Designing a helical minibinder against a MoaD/ThiS family protein

The site on this MoaD/ThiS family protein, from a Spirochaetota bacterium, posed a problem of mixed chemistry. Its strands and loops placed aromatic rings alongside charged side chains and polar backbone groups, and a binder had to make up for whatever contacts with water it took from them.

The target sequence was: MFKKKEIEIKVKLYSGLHKDASIDRYNPDEGYILKIPKGSRVRYVVKQLGLPDIYSLAYFCNGQRIGIFTKLREGDELSCFRPSGGG

The 69-residue minibinder started as: PRAQEERFIQDFISYQDSANDPDLSRRGKRRLRRRVRRLIRAIRRFLRRHASRILRSFVRMLRQILRNL

Backbone model:
Amino acid sequence: MFKKKEIEIKVKLYSGLHKDASIDRYNPDEGYILKIPKGSRVRYVVKQLGLPDIYSLAYFCNGQRIGIFTKLREGDELSCFRPSGGG
Amino acid sequence: PRAQEERFIQDFISYQDSANDPDLSRRGKRRLRRRVRRLIRAIRRFLRRHASRILRSFVRMLRQILRNL
């Protein structure tokens, strides 16, 4: 058996981001399950999904605010938000 | 409820970003504390009627922001 080279994460997209993502079907209740290389950071994921303005988005993992360069781990739930542009 | 949840999340992001501003004045801190307290109350009221794991996490983090301001 090979060493595990991939991890599995769940991505939840808010603020209409699912419409911008390279995803055929998105279930907001389940999120999107994604297998990525071990050691991948948030930036890798959001670029793969084709999200716009990724440096301006807000990211949360398991109820904690994180940055775009944060490493993800097996079983993580990444939530992505588009902050409002101000009034 | 999703629309209201999204509005709470936007407010949380804005207030956390403001709390992390190293140049925030004393007047600015007073205004921010008032806004954070108001947000906590509104989220707790919402949670009496609707389950939301992320909003429960926000209440915890907002209380931490108040302690550190």
């Amino acid at each position: 058996m090979f060493k595990k080279k991939e991890i599995e994460i769940k991505v939840k997209l808010y603020s209409g981001l699912h419409k911008d993502a390279s995803i055929d079907r998105y279930n907001p209740d389940e999120g999107y399950i994604l297998k990525i290389p071990k050691g991948s950071r948030v930036r890798y994921v959001v670029k793969q999904l084709g999200l716009p303005d990724i440096y301006s988005l807000a990211y949360f993992c398991n109820g904690q605010r994180i940055g775009i360069f944060t490493k993800l781990r097996e079983g993580d739930e990444l939530s992505c938000f588009r902050p409002s542009g101000g009034g | 409820p999703r629309a209201q949840e999204e509005r709470f999340i936007q407010d949380f992001i804005s207030y956390q970003d403001s709390a992390n501003d190293p140049d925030l004045s004393r007047r600015g801190k007073r205004r921010l504390r008032r806004r954070v307290r108001r947000l906590i109350r509104a989220i707790r009221r919402f949670l009496r009627r609707h389950a939301s794991r992320i909003l429960r996490s926000f209440v915890r983090m907002l209380r931490q922001i108040l302690r550190n301001l």

All structures and binding effects described here came from computation, and none was measured. Each round tested substitutions on the working design, meaning the best design up to that point.

Round 1 introduced I9V+S14A+F58V, and the predicted affinity came out ahead of that of the starting design. The start could not be placed reliably on the target. In the variant, V9 on helix 1 rested against target F60 and F81, V58 on helix 3 grazed target F60, and A14 made no lasting contact. Smaller side chains may have let the helices settle onto these rings, though no substitution could be credited alone. All three were carried forward.

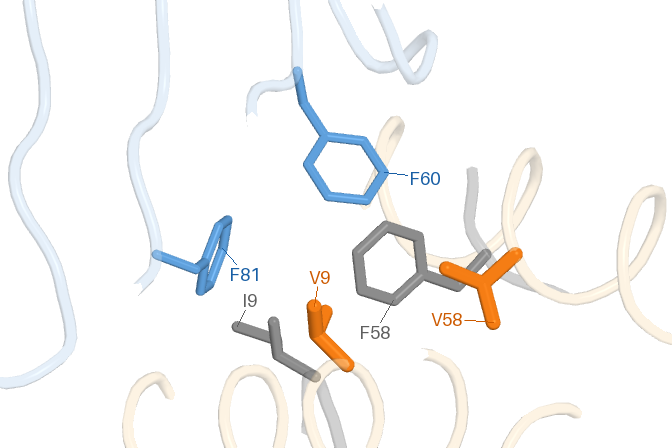
I9V and F58V are shown by target F60 and F81, with old side chains in gray, new ones in orange and target residues in blue. Dashes in these pictures mark polar contacts in a single prediction; a bond that most other predictions lack is treated as absent in the text.

Round 2 tested Q16E, which was predicted to enhance affinity greatly. On helix 1, Q16 had formed a hydrogen bond with target R65, and E16 formed a salt bridge instead. Glutamate has nearly the shape of glutamine, so the gain probably came from setting a negative charge against the arginine. E16 joined the working design.

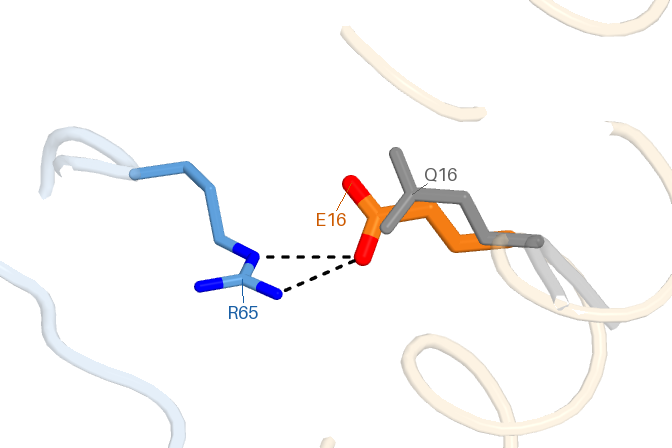
Q16E is shown with target R65.

In round 3, E5F+F12Q+R53T was harmful to predicted binding. On helix 3, R53 had lain against target N62 and formed a salt bridge with target E77, whereas T53 met target P28 and D29 in a different pose. Binder positions 5 and 12 also lost their faint contacts. The missing charge pair was a plausible cause, but it was not tested separately, and the set was discarded.

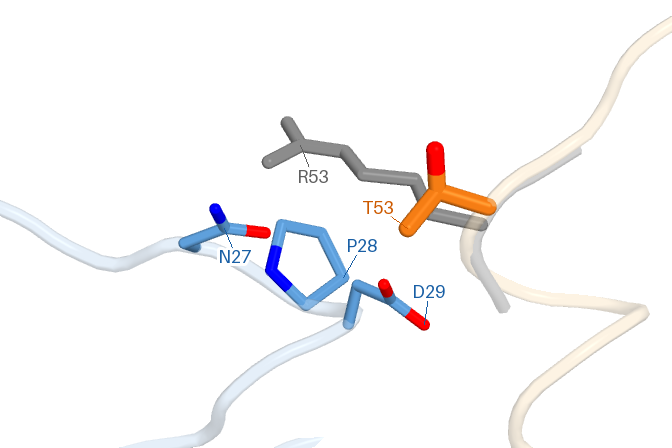
R53T is shown near target N27, P28 and D29, with the old binder laid onto the new pose.

Round 4 tried D17G, whose computed affinity came out about even with that of the working design. Neither aspartate nor glycine at this helix 1 position held a contact with the target, which fitted the result. The working design kept D17.

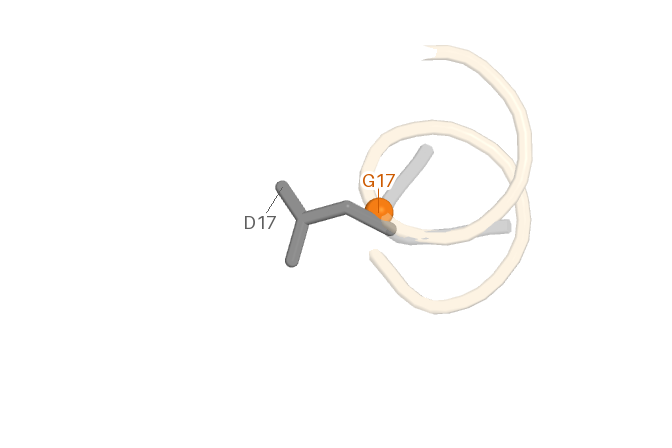
D17G is shown with no target residue close enough to draw.

The round 5 variant, R2Y+E6G+V9A, was predicted to lower affinity. On helix 1, E6 had hydrogen-bonded to the side chain and backbone of target S15, while G6 only brushed target Y14 and F81. A9 still reached target F81 but no longer F60. Y2 traded a hydrogen bond to the backbone of target P28 for bonds to target Y26 and the L13 backbone, and binder E5 and M61 gained contacts too. The losses apparently outweighed these gains, and none of the substitutions was kept.

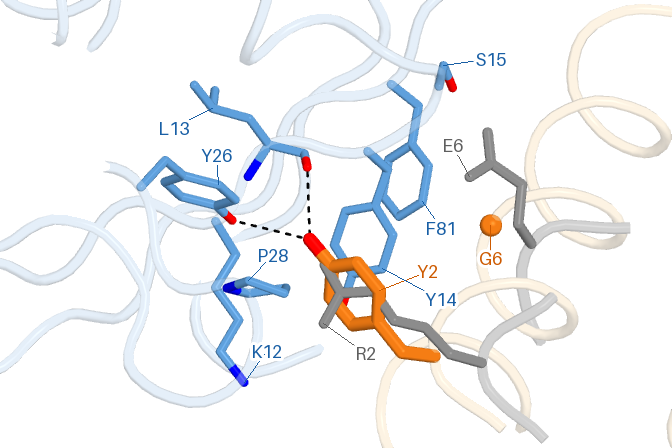
R2Y and E6G are shown with target L13, Y14, S15, Y26, P28 and F81.

In round 6, I13F was beneficial for modelled binding. I13 on helix 1 had touched target A58 and P83, and F13 retained these while extending to target F60 and F81. Binder M61 gained contact with target F60 as V9 lost it. The broad, flat ring probably filled this nonpolar patch more completely and suited its aromatic neighbours. F13 was adopted.

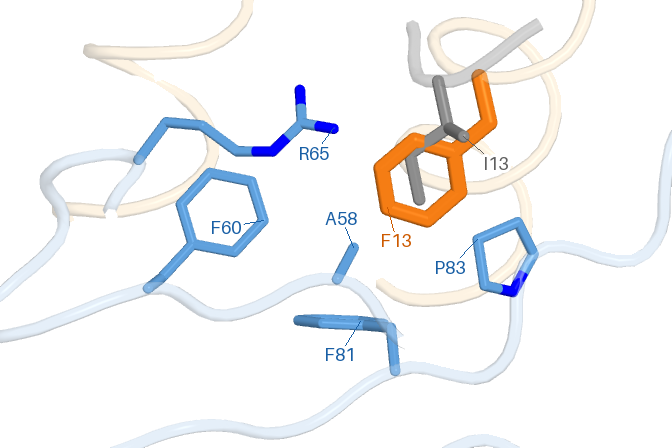
I13F is shown among target A58, F60, R65, F81 and P83.

Round 7 combined E6Q+V9I+Q10A, and predicted affinity fell far behind that of the working design. No reliable binding arrangement emerged. Before the change, E6 had hydrogen-bonded to target S15, V9 had rested on target F81, and Q10 had hydrogen-bonded to target S15 and S84 and the backbone of R82 and S84. An alanine side chain cannot supply such bonds, but the blame could not be divided among these helix 1 substitutions. All were dropped.

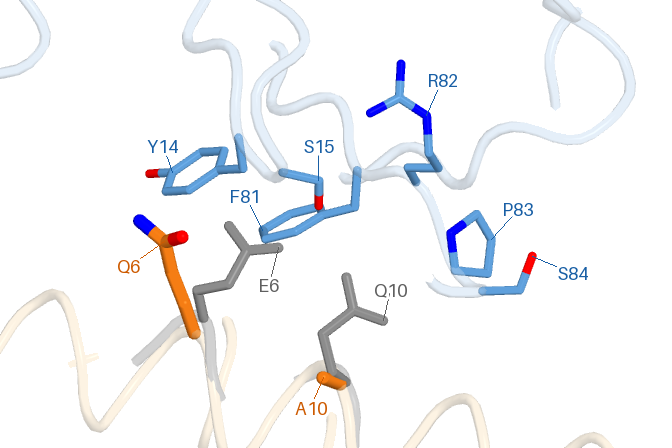
E6Q and Q10A are shown with target Y14, S15 and F81 through S84.

Round 8 tested E6H, which was classed as affinity-lowering in the prediction. Like glutamate, histidine lay against target Y14, S15 and F81 and hydrogen-bonded to the serine side chain, but the bond to the S15 backbone disappeared. A carboxylate can accept hydrogen bonds from a hydroxyl and a backbone NH together, an arrangement the ring seemingly could not reproduce. E6 stayed.

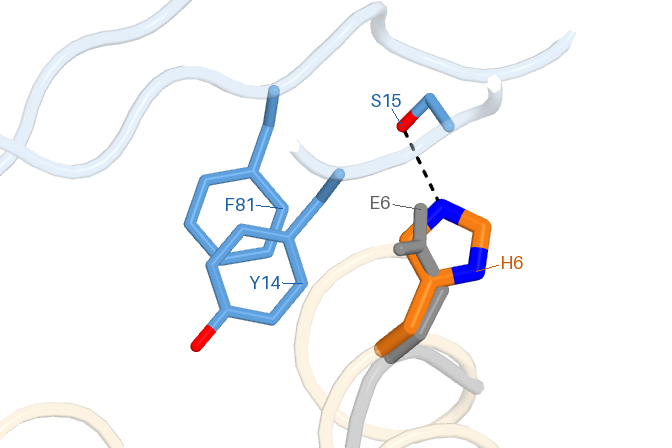
E6H is shown beside target Y14, S15 and F81.

In round 9, S57P was very harmful to predicted binding. S57 on helix 3 had hydrogen-bonded to the backbone of target G63, and proline merely leaned on that residue. Proline lacks both the hydroxyl of serine and the backbone NH that a helix uses, so it may have distorted the helix besides removing the bond. Serine was retained.

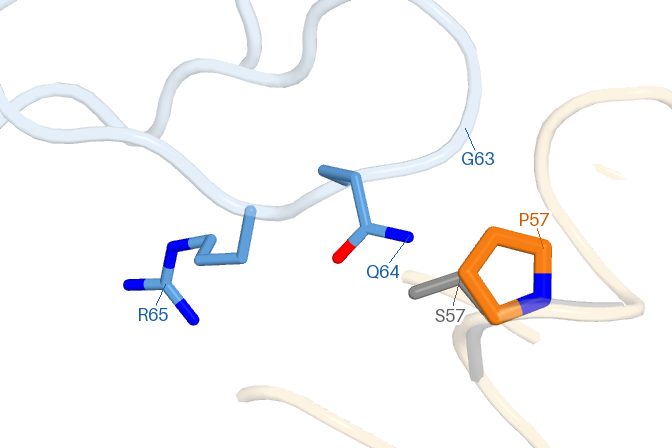
S57P is shown with target G63, Q64 and R65.

Round 10 tried E6T, and its modelled affinity came out far behind that of the working design. Threonine only skimmed target Y14, S15 and F81 and made no hydrogen bond to S15, while binder Q10 lost its bond to the side chain of target S84. The short, branched residue probably could not reach the loop, which would explain why it fared worse than histidine. It was rejected.

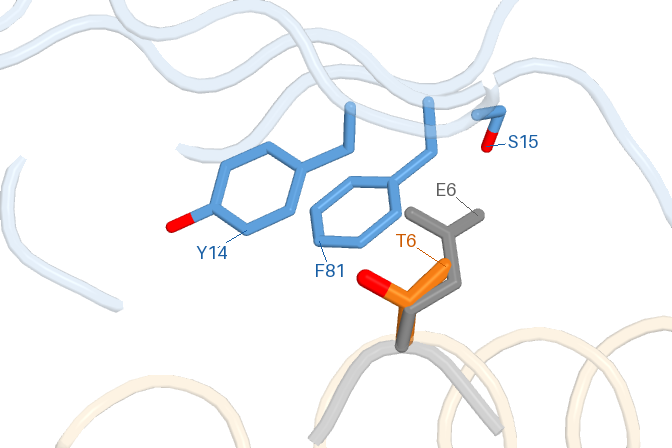
E6T is shown beside target Y14, S15 and F81.

The round 11 variant, F13M, was predicted to lower affinity sharply. Methionine touched target A58, R82 and P83 but lost the rings of F60 and F81, and binder Q10 gave up its hydrogen bonds to target S84. Renewed contact between V9 and target F60 did not make up the difference. A flexible nonpolar chain seemed a poor replacement for a rigid ring, and F13 remained.

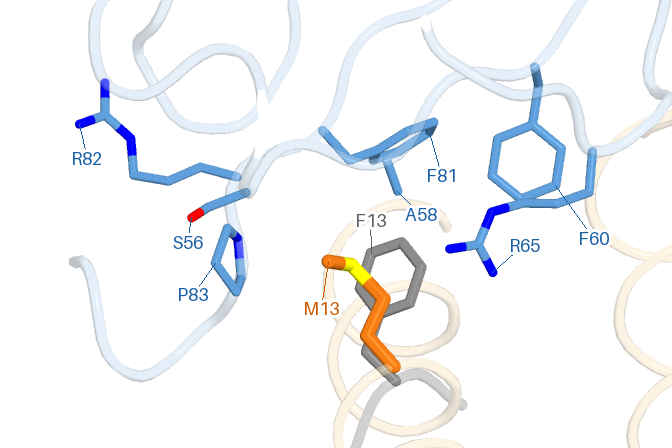
F13M is shown among target A58, F60, F81, R82 and P83.

In round 12, F13N was severely harmful to computed binding. Phenylalanine had nestled among target A58, F60, F81 and P83, but with asparagine the binder had no dependable placement. A small polar amide would cover little of that patch and is costly to remove from water, which probably accounted for the result. The variant was set aside.

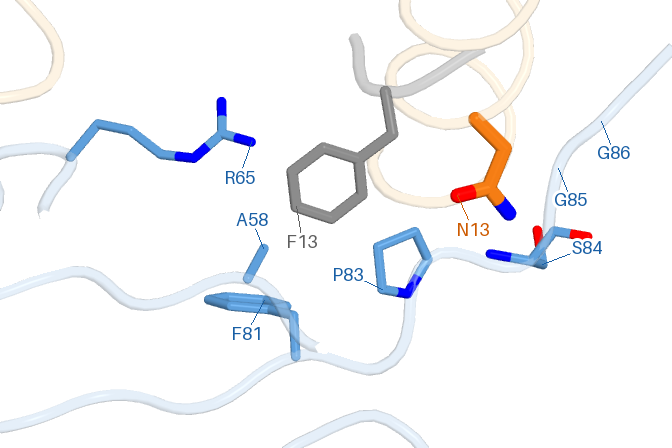
F13N is shown laid onto the earlier design's pose, near target A58, R65, F81 and P83.

Round 13 tested F13V, whose predicted affinity trailed that of the working design. Valine made only glancing contact with target A58 and P83 and reached neither F60 nor F81. Binder Q10 also lost its hydrogen bonds to target S15 and S84. Valine was presumably too small for the patch, although the contacts did not explain why it cost less than methionine. It was not kept.

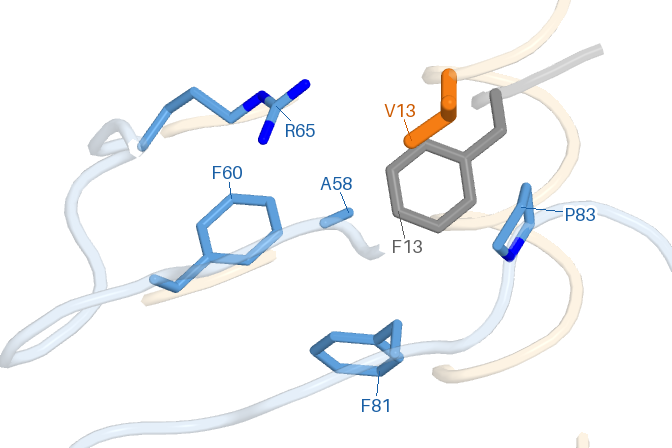
F13V is shown among target A58, F60, R65, F81 and P83.

Round 14 introduced V58S, which was modelled as affinity-lowering. By this stage V58 on helix 3 sat against target F60, and serine scarcely reached that ring. Binder M61 lost it as well, although V9 regained it and F13 picked up target R65. A small hydroxyl-bearing side chain was probably poorer cover for an aromatic surface, and V58 stayed.

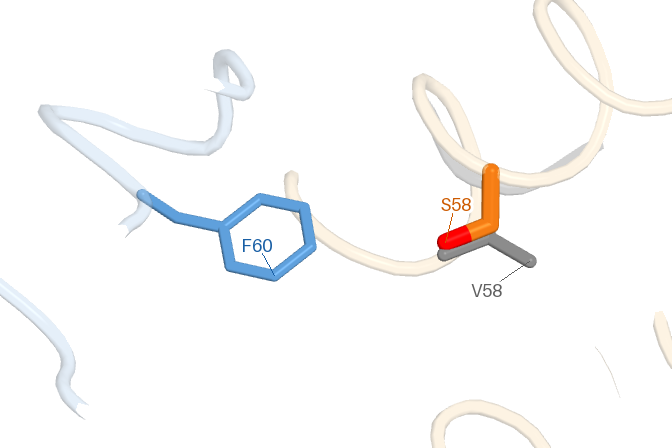
V58S is shown with target F60.

In round 15, E16R was strongly detrimental to predicted binding. The salt bridge to target R65 vanished and the binder shifted. R16 paired with target E77 and hydrogen-bonded to target Y14, but it also sat near the like charge of target K12. Binder Q10 and S57 lost hydrogen bonds to target S84 and G63, respectively. Reversing the charge opposite R65 probably drove the shift, and the working design kept E16.

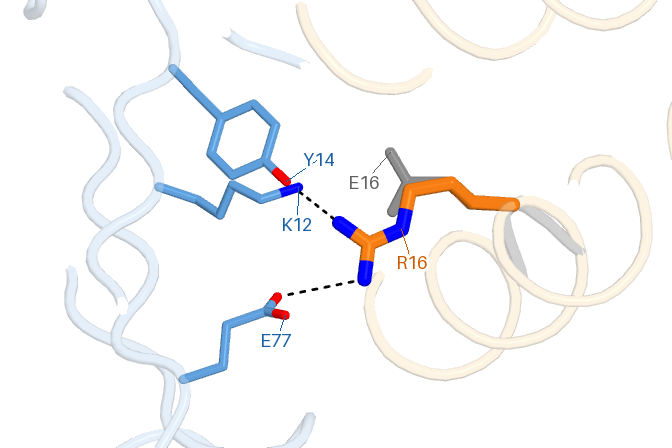
E16R is shown near target K12, Y14 and E77, with the old binder laid onto the new pose.

Round 16 tried Y15F, and its computed affinity came out behind that of the working design. Neither residue at this helix 1 position touched the target consistently. Binder M61 lost contact with target F60, but the contacts offered no direct account of why the hydroxyl mattered. Y15 was retained.

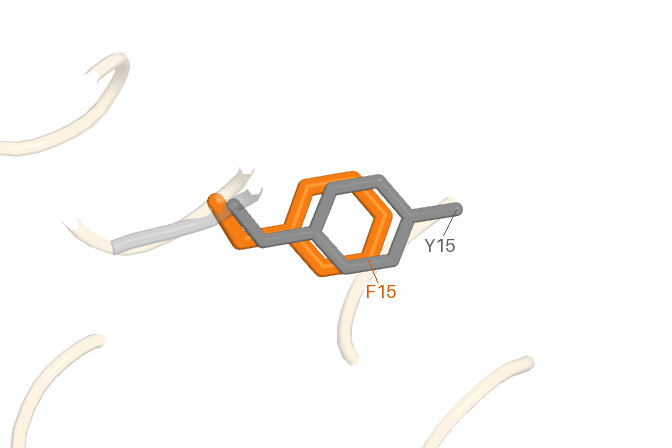
Y15F is shown with no target residue near enough to draw.

The round 17 variant, F13Y, was predicted to reduce affinity greatly. Tyrosine kept contact with target A58 and P83 but lost F60 and F81. Binder S57 lost its bond to the backbone of target G63, while binder F12 came to rest on target R65. The only chemical addition was a hydroxyl, suggesting that the patch lacked room or a polar partner for it. F13 stayed in place.

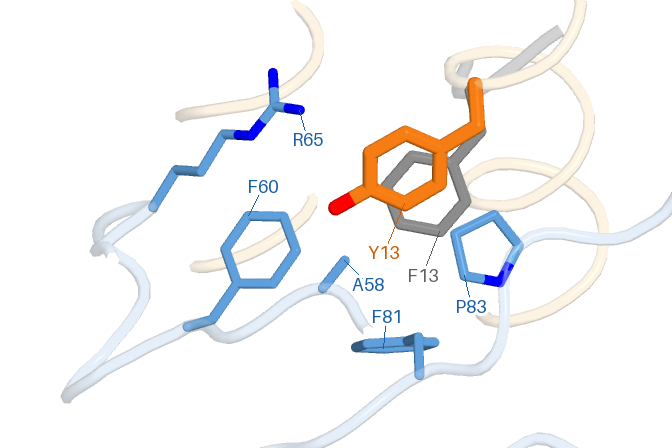
F13Y is shown among target A58, F60, R65, F81 and P83.

In round 18, I54V was harmful to modelled binding. Both residues, on helix 3, lay against target F60 and F81, and binder E5 even gained contact with target Y14, so the pattern of contacts did not explain the loss. Being a carbon smaller, valine may have fitted the rings less snugly. I54 was kept.

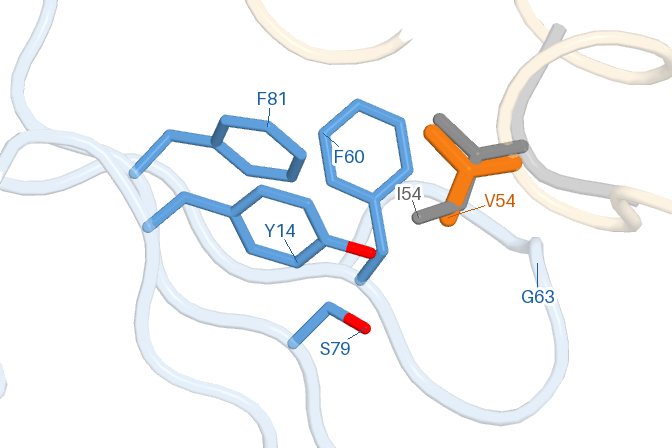
I54V is shown with target Y14, F60, G63, S79 and F81.

The best design overall was the one reached in round 6, carrying I9V+I13F+S14A+Q16E+F58V. It was predicted to bind far better than the start, and its interface was modelled with confidence.

Its sequence was: PRAQEERFVQDFFAYEDSANDPDLSRRGKRRLRRRVRRLIRAIRRFLRRHASRILRSVVRMLRQILRNL

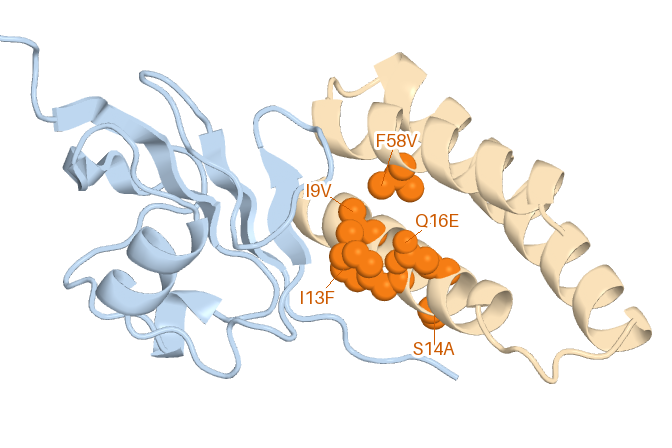
The whole final complex is shown with the target in pale blue, the binder in pale orange and side chains that differ from the start as orange spheres.

Taken together, the predictions favored a closely fitted nonpolar centre over target A58, F60, F81 and P83. Phenylalanine was the best residue tried at binder position 13, and the only one to reach both target rings. Around it, V9 covered target F81, V58 and M61 covered F60, and I54 touched both. Isoleucine was preferred to valine at position 54, and valine to serine at position 58.

At the rim, the predictions favored polar side chains of matching charge and reach: glutamate at binder position 16 opposite target R65, glutamate at position 6 for target S15, and serine at position 57 for the backbone of target G63. Binder Q10 linked target S15 to the loop holding R82 and S84, and binder R53 paired with target E77, though both were changed only alongside other residues. Binder R2 on target P28 and binder R60 on target Q64 completed the interface, with their individual worth untested.

The predictions argued against a positive charge at binder position 16, proline at 57, shorter side chains at 6, and smaller, more flexible or more polar residues at 13. They also favored keeping binder Y15, for reasons that remained unclear. Above all, they favored covering the target's aromatic rings while preserving the hydrogen bonds and charge pairs around them.